Biochemist: The target is a carbohydrate binding domain-containing protein from Paenibacillus polymyxa: MDCKRQHVTGQIFITRTTPHSGNQAVRISANPGHSVSLRQTISNLRRGRRYRVTFWVRNLISPFGGRLQISLGEQTYTIQLNSLPSSQYERVSRTFSISGNSGTVSRDLVFRVTAPDTFATILLDDVSISRLR

The starting binder is a 122-residue nanobody: EVQLQASGGGLVQAGGSLRLSCAASGSIDDSYIMAWYRQSPGKERELVAKSFRGYTYYADSVKGRFTISNDAAKNTVDLQMNSLKPEDTAVYYCNAHRFTDRGGWADDYDVWGQGTQVTVSS

The predicted pose of the binder on its target:
């Protein structure tokens, strides 16, 4: 995970005490008026196939207008942070299509937290990606 | 480790006011997200208000009526509830989520207080 940009727009930390499973989760915090992204390149994606991204998320700070965006390549899903539970994790799944006919490609999987005018903070755990038939 | 105790619940008529207080056993500083939640019978616990580093956050259903505030002298986090409605009837819980930053690790944790009953009669 790339943490080089954490102090410009917010912070990303690994936390040991509030994971959904295992002993670690990722806390993504965006400062007011900014966005923070957690990015990972996914290789060997098959063109012409669909992929399911599943993750567990807990909303620690849910300001009005706060958003979580999940992208794989050029496709993006948006979740309003205030629709996510604060006291527990919720499992979320989204399906992404990889364009083209044959071969493989690398694409970035991105979790972007946006804080319009107050802090926005989430916990993220158990991120997985699987190919659909 | 901080312990939390909520108080100030009771019976009040619709349109009335009530002030809840969440006392902490240790110092509360800006490393804590302080929150009030509520739960009605048969429903999931829902967020009411949060306070973090001078910023406050409210559920839509309570905006303009409820105010969360810190009292450093008493080491409490209070919830002032005005213009109460029967729908506000619930057990209210306070919560603290501690942020830490120690050499690239965070030892975050949650603490929950015992609930205090608020009943709003019509």
């Amino acid at each position: 995970m790339d943490c080089k940009r954490q102090h410009v727009t917010g912070q990303i930390f690994i936390t040991r005490t509030t994971p959904h499973s295992g002993n670690q989760a990722v806390r993504i915090s965006a400062n007011p008026g900014h966005s923070v992204s957690l990015r990972q390149t996914i290789s060997n994606l098959r063109r012409g196939r669909r992929y399911r991204v599943t993750f567990w998320v807990r909303n620690l700070i849910s300001p009005f207008g706060g958003r979580l965006q999940i992208s794989l390549g050029e496709q993006t899903y948006t979740i309003q942070l205030n629709s996510l539970p604060s006291s527990q994790y919720e499992r979320v799944s989204r399906t992404f299509s990889i364009s083209g006919n044959s071969g493989t490609v690398s694409r970035d999987l991105v979790f972007r937290v946006t804080a319009p005018d107050t802090f926005a903070t989430i916990l993220l755990d158990d991120v997985s990606i699987s190919r659909l038939r | 480790e901080v312990q939390l105790q909520a108080s100030g619940g009771g019976l009040v008529q619709a349109g009335g006011s009530l002030r809840l207080s969440c006392a902490a056993s240790g110092s509360i500083d800006d490393s804590y997200i302080m929150a009030w939640y509520r739960q009605s019978p048969g429903k999931e616990r829902e967020l009411v208000a949060k306070s973090f580093r001078g910023y406050t956050y409210y559920a839509d259903s309570v905006k303009g009526r409820f105010t969360i505030s810190n009292d450093a002298a008493k080491n409490t986090v209070d919830l002032q509830m005005n213009s109460l409605k029967p729908e506000d009837t619930a057990v209210y819980y306070c919560n603290a989520h501690r942020f830490t930053d120690r050499g690239g690790w965070a030892d975050d944790y949650d603490v929950w207080g015992q609930g205090t009953q608020v009943t709003v009669s019509s």

How does it sit?

Structural biologist: It has no reliably predicted position on the target. Every structure and binding outcome here is computed, and none is measured. Residues are numbered sequentially along each chain, without an antibody scheme.

Biochemist: Each trial mutates the best design so far, the incumbent. In which direction do R53M and D108L push binding?

Structural biologist: Downward, by prediction, so the start remains the incumbent. Hydrophobic side chains replace charges in CDR2 and CDR3, but neither design docks convincingly, so contacts cannot explain the decline.

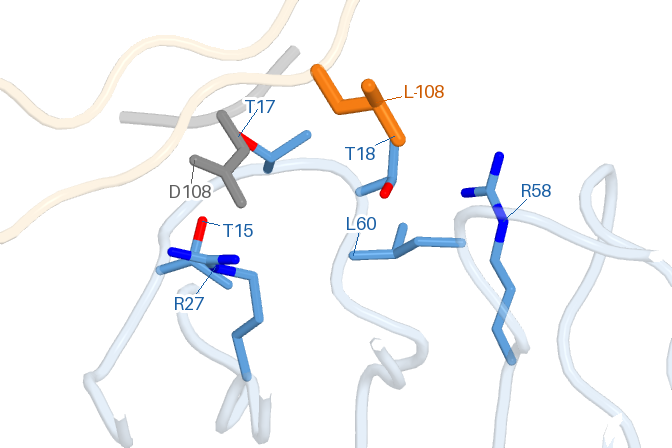
Binder mutation D108L, with the old side chain gray, the new one orange, and target residues including T17, R27 and R58 blue. Here and below, any dashes link polar atoms that lie close in one sampled model; only those that persist from model to model count as bonds in the text.

Biochemist: Is H97Y with D101E an upgrade?

Structural biologist: Yes, a predicted upgrade, and both CDR3 mutations carry forward. A credible pose appears. The binder's Y97 hydrogen-bonds to target T18 and rests against T18, L60 and L123, while its E101 lies against target F13. Tyrosine's ring and hydroxyl plausibly suit that partly greasy, partly polar patch, though either mutation could account for the gain.

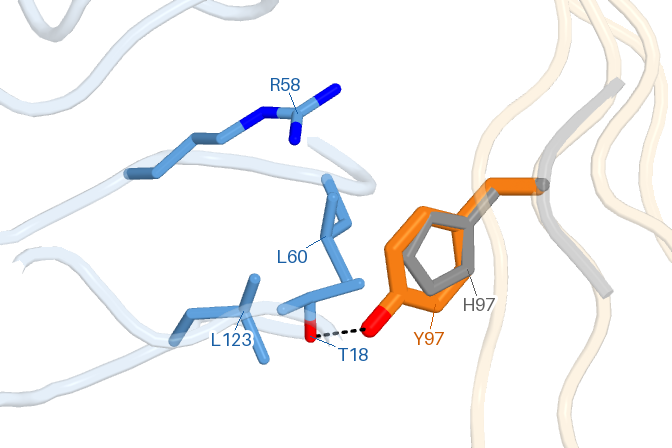
Binder mutation H97Y with target T18, R58, L60 and L123.

Biochemist: Does Y57G strengthen or weaken the complex?

Structural biologist: It strengthens the modelled complex and is kept. The CDR2 tyrosine lies against target I61, P63 and T118 and hydrogen-bonds to the F119 backbone, whereas glycine only grazes target P63 and F64. However, framework L47 now meets target S62 and P63, and framework Y37 trades packing for a hydrogen bond with target S86. Binder I33 leaves target I61. Removing the ring may let the nanobody seat itself better.

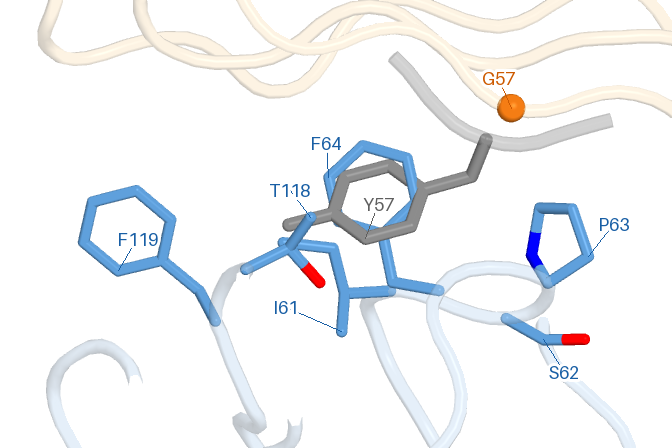
Binder mutation Y57G with target I61, P63, F64, T118 and F119.

Biochemist: Does binding get worse or better with R53I and E101W?

Structural biologist: Far worse, the prediction says, with no dependable pose left. In the incumbent, binder R53 leans on target F119, while binder E101 touches target F13 and forms a salt bridge with R27. Tryptophan cannot supply that negative charge, although the loss of arginine may matter too.

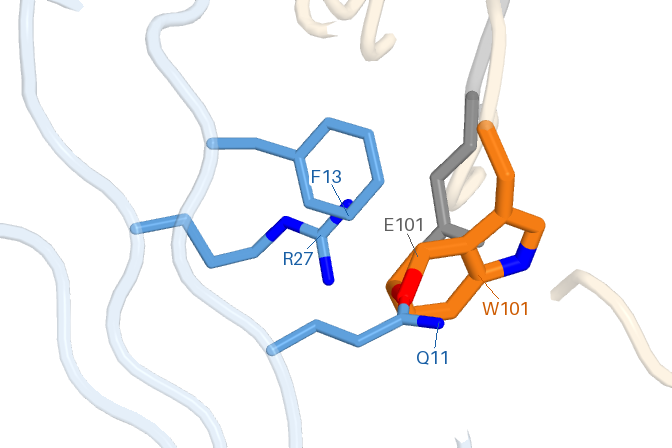
Binder mutation E101W with target Q11, F13 and R27.

Biochemist: Tighter or looser binding after R53G and G57P?

Structural biologist: Looser, as modelled. Neither new CDR2 residue keeps a steady hold on the target, so position 53 gives up target F119. Binder L47 and K50 also lose contacts at target I61 and S62, though binder F99 gains target L60. Both mutations change backbone flexibility and might reshape the loop.

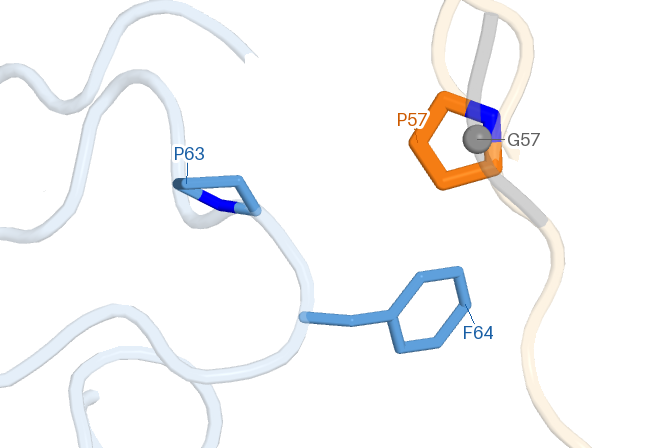
Binder mutation G57P with target P63 and F64.

Biochemist: In which direction do T100S and D110E push binding?

Structural biologist: Upward in the prediction, giving a new incumbent. In CDR3, S100 skims target R27 as threonine does, and E110 preserves the salt bridge to target R58. Binder Y37 regains packing against target S86, while binder K50 and Y97 lose theirs against target S62 and L123, respectively. Glutamate's longer reach might suit the bridge, but these contacts don't clearly explain the gain.

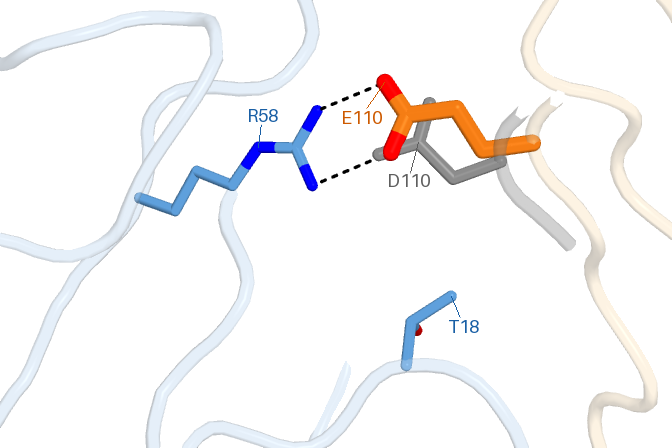
Binder mutation D110E with target T18 and R58.

Biochemist: Is T56I an upgrade?

Structural biologist: No, more of a sidegrade by prediction, so T56 stays. Either CDR2 side chain only brushes target F64, although binder K50 regains packing with target S62. The extra hydrophobic surface probably finds little to cover.

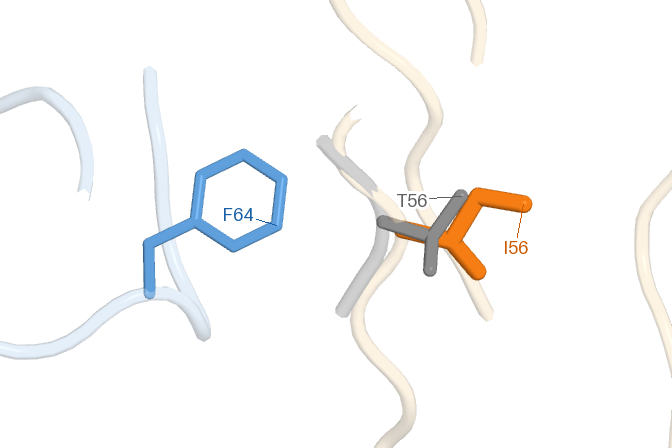
Binder mutation T56I with target F64.

Biochemist: Do Y55N and F99L strengthen or weaken the complex?

Structural biologist: They are predicted to strengthen it, and both carry forward. In CDR2, N55 keeps target F64 and T118 but releases F119. In CDR3, L99 keeps target R27 but releases T121. Binder G104 gains a backbone-to-backbone hydrogen bond with target I14, while binder D107 loses its salt bridge to target R16. Smaller side chains may let the loops settle, though the trial cannot separate the mutations.

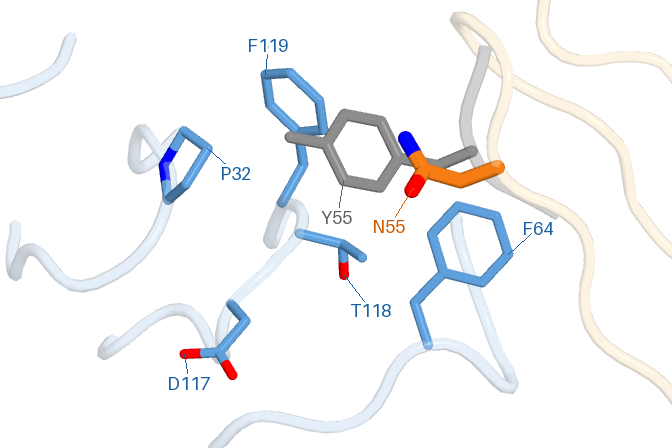
Binder mutation Y55N with target F64, T118 and F119.

Biochemist: Is binding worse or better with R102S and G104L?

Structural biologist: Most likely neither, as computed, so the incumbent stands. CDR3 position 102 has no lasting target contact either way. Binder L104 keeps the bond to target I14, which needs only backbone atoms, and reaches target K4. Binder D107 pairs with target R16 again, but these additions bring no net benefit.

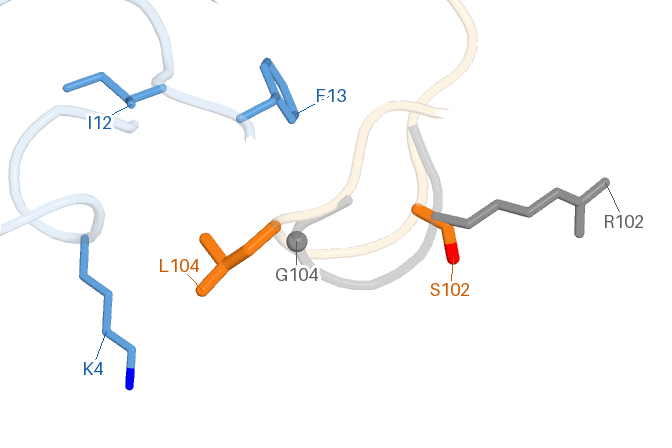
Binder mutations G104L and R102S with target K4, I12 and F13.

Biochemist: Tighter or looser after G57F?

Structural biologist: Looser, by prediction. The ring reaches target I61 and P63, but binder L47 loses target S62 and P63, and binder K50 loses target I61. Tyrosine also fares worse than glycine here, suggesting that a bulky residue makes its own contacts at its neighbours' expense.

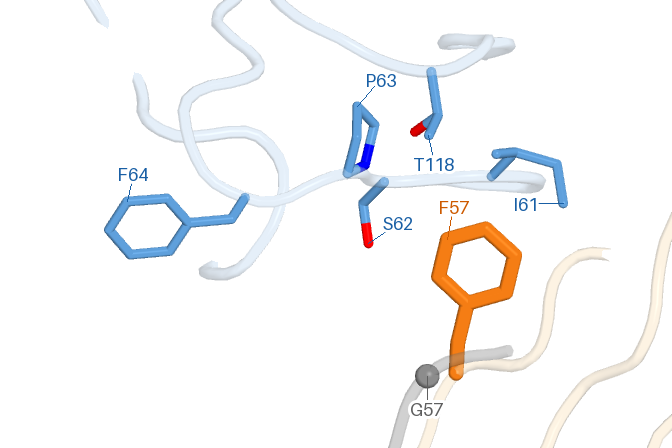
Binder mutation G57F with target I61, S62, P63 and F64.

Biochemist: Which way do R53Q and D108R push binding?

Structural biologist: Sharply downward in the prediction, and the pose becomes uncertain. The incumbent's D108 forms a salt bridge with target R27, and its backbone hydrogen-bonds to target T17. Arginine there would probably repel R27. Binder R53's contact with target F119 is also at stake, so the blame may be shared.

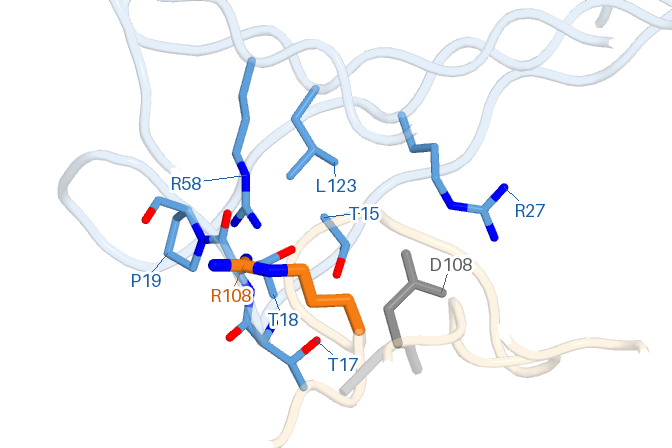
Binder mutation D108R, laid onto the earlier design's pose, with target T17, R27 and R58.

Biochemist: Is Y58I an upgrade?

Structural biologist: No, a predicted downgrade. Both CDR2 side chains scarcely reach target P63, so local contacts don't explain it. Farther away, binder R102 comes close to target R16, a possible repulsion, although binder D107 also regains its salt bridge with that arginine.

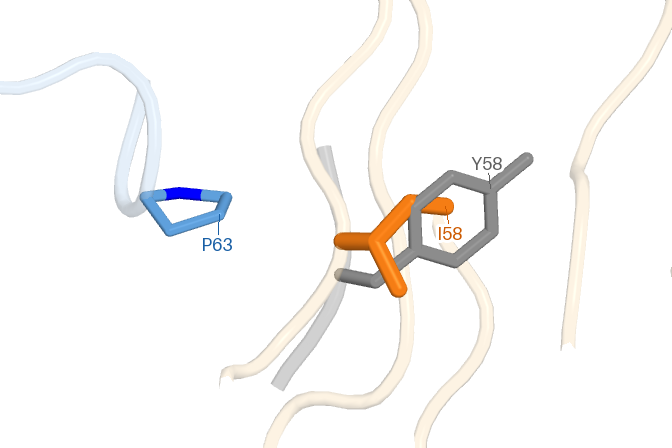
Binder mutation Y58I with target P63.

Biochemist: Do Y97K and W105L strengthen or weaken the complex?

Structural biologist: They weaken it greatly in the model, leaving no trustworthy placement. The incumbent's Y97 hydrogen-bonds to target T18 and covers T18 and L60, while its W105 lies against target I14 and R16. Lysine and leucine probably cannot replace those broad CDR3 rings, though their separate costs are unknown.

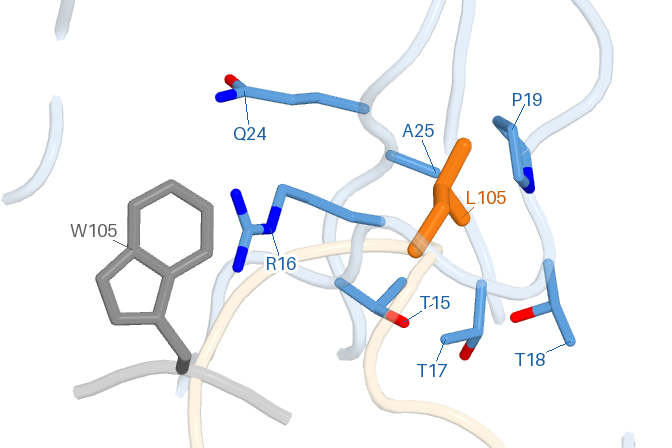
Binder mutation W105L, laid onto the earlier design's pose, with target T15, R16 and T17.

Biochemist: Does binding get worse or better with G57D and E110F?

Structural biologist: Much worse is the expectation, and the nanobody has no settled pose. Phenylalanine cannot reproduce binder E110's salt bridge with target R58, and aspartate would bring a charge near the target's nonpolar P63 and F64. Either could do the damage.

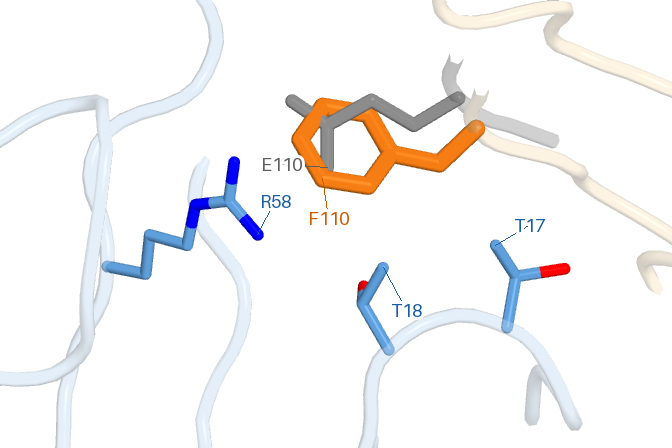
Binder mutation E110F with target T17, T18 and R58.

Biochemist: Tighter or looser after K50T and Y109L?

Structural biologist: Neither, really, as modelled, so the incumbent stays. Its K50, in CDR2, lies against target I61 and hydrogen-bonds to target S86 and the L60 backbone. Threonine bonds to the target's S62 backbone instead, perhaps compensating. CDR3 position 109 only grazes target T17 either way, while binder Y97 gains packing there.

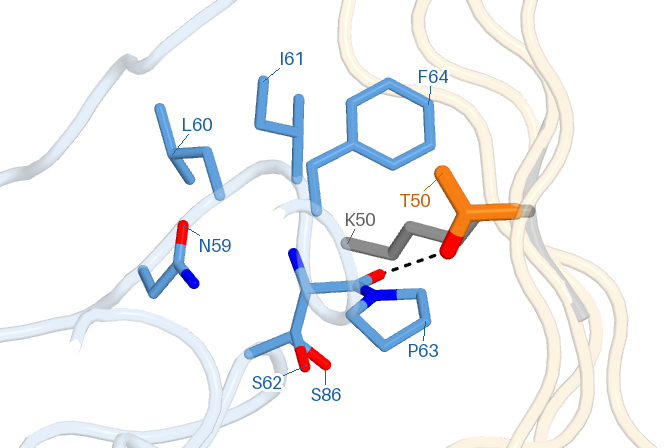
Binder mutation K50T with target L60, I61, S62 and S86.

Biochemist: In which direction do Y97L and Y109M push binding?

Structural biologist: Downward, by prediction. Binder L97 retains target L60 but loses both the packing and the hydrogen bond with T18. Binder M109 remains marginal at target T17, and binder K50 adds a bond to the target's S62 backbone. Losing T18 seems the likelier cause, though it isn't isolated.

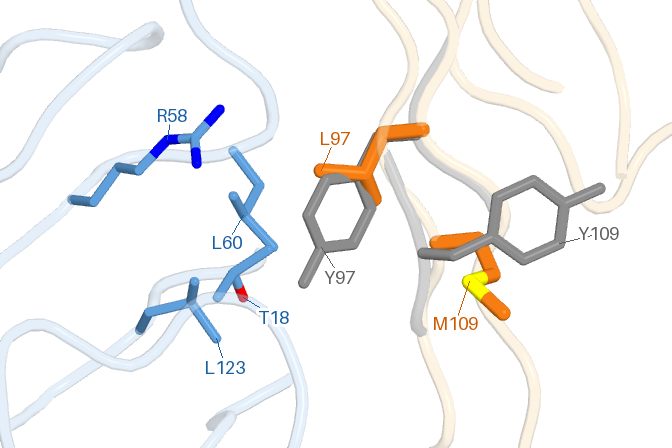
Binder mutations Y97L and Y109M with target T18, R58, L60 and L123.

Biochemist: Is F52Q with R53S an upgrade?

Structural biologist: No, a large predicted downgrade. In the incumbent's CDR2, F52 nestles against target F64 and F119, and R53 also covers F119. Glutamine merely brushes target I61, and serine holds nothing steadily. Binder N55 loses target T118, and binder G104 its bond to target I14. These polar replacements seem poorly suited to an aromatic patch.

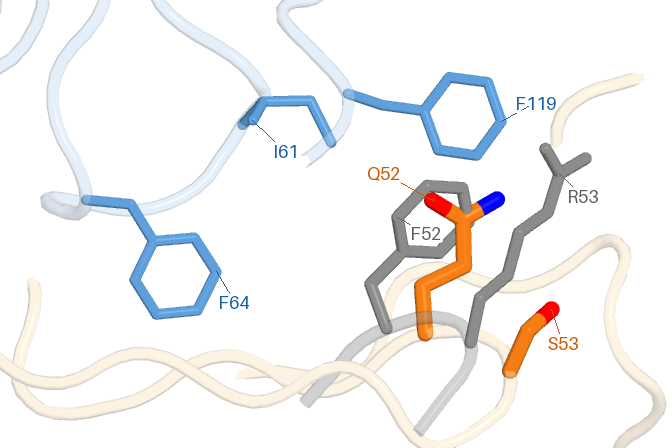
Binder mutations F52Q and R53S with target I61, F64 and F119.

Biochemist: Does K50R strengthen or weaken the complex?

Structural biologist: It weakens the computed complex. Arginine keeps the contacts with target L60 and I61 but drops the bond to S86. The threonine variant lacks that bond too, without a net penalty, so arginine's bulk may be the trouble. Binder F52 loses target F64 and binder G104 loses target I14, while binder A106 and D107 engage target R16, suggesting a shifted fit.

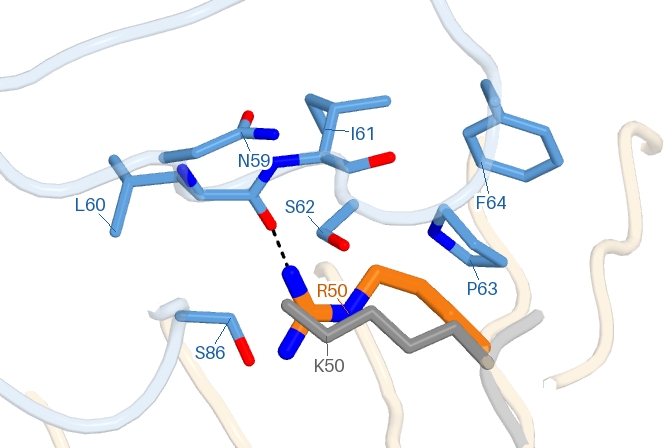
Binder mutation K50R with target L60, I61, F64 and S86.

Biochemist: Which design is best overall?

Structural biologist: The one carrying Y55N, Y57G, H97Y, F99L, T100S, D101E and D110E. It is predicted to bind far better than the start, with a confidently modelled interface: EVQLQASGGGLVQAGGSLRLSCAASGSIDDSYIMAWYRQSPGKERELVAKSFRGNTGYADSVKGRFTISNDAAKNTVDLQMNSLKPEDTAVYYCNAYRLSERGGWADDYEVWGQGTQVTVSS

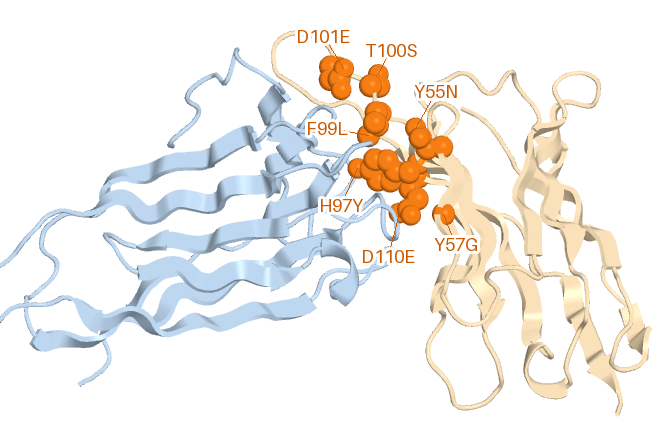
The whole final complex, with the target pale blue, the binder pale orange, and side chains that differ from the start as orange spheres.

Biochemist: What does this target want from a binder?

Structural biologist: The predictions favor an acidic, aromatic CDR3. Its E101 and D108 pair with target R27, and its E110 with target R58. Binder Y97 offers a ring and hydroxyl to the target's T18 and L60 patch, binder W105 covers target I14 and R16, and the neighbouring backbone hydrogen-bonds to the target strand at I14.

In CDR2, they favor aromatic F52 and long-chained R53 at the target's F64 and F119 patch. Glycine at 57 apparently leaves room for framework L47 to meet target S62 and P63, while framework Y37 and W112 rest at the target's S86 and S87 loop. The smaller N55 and L99 are favored together over the original rings.

They disfavor a ring at binder position 57, arginine at 50, isoleucine at 58, and stripping away the contacting acids or the rings at 52, 97 and 105. Many of these preferences, including that for R53, rest on paired mutations. Extra contacts at binder positions 56 and 104 show no predicted benefit, so preserving the overall fit appears to matter more than adding bulk.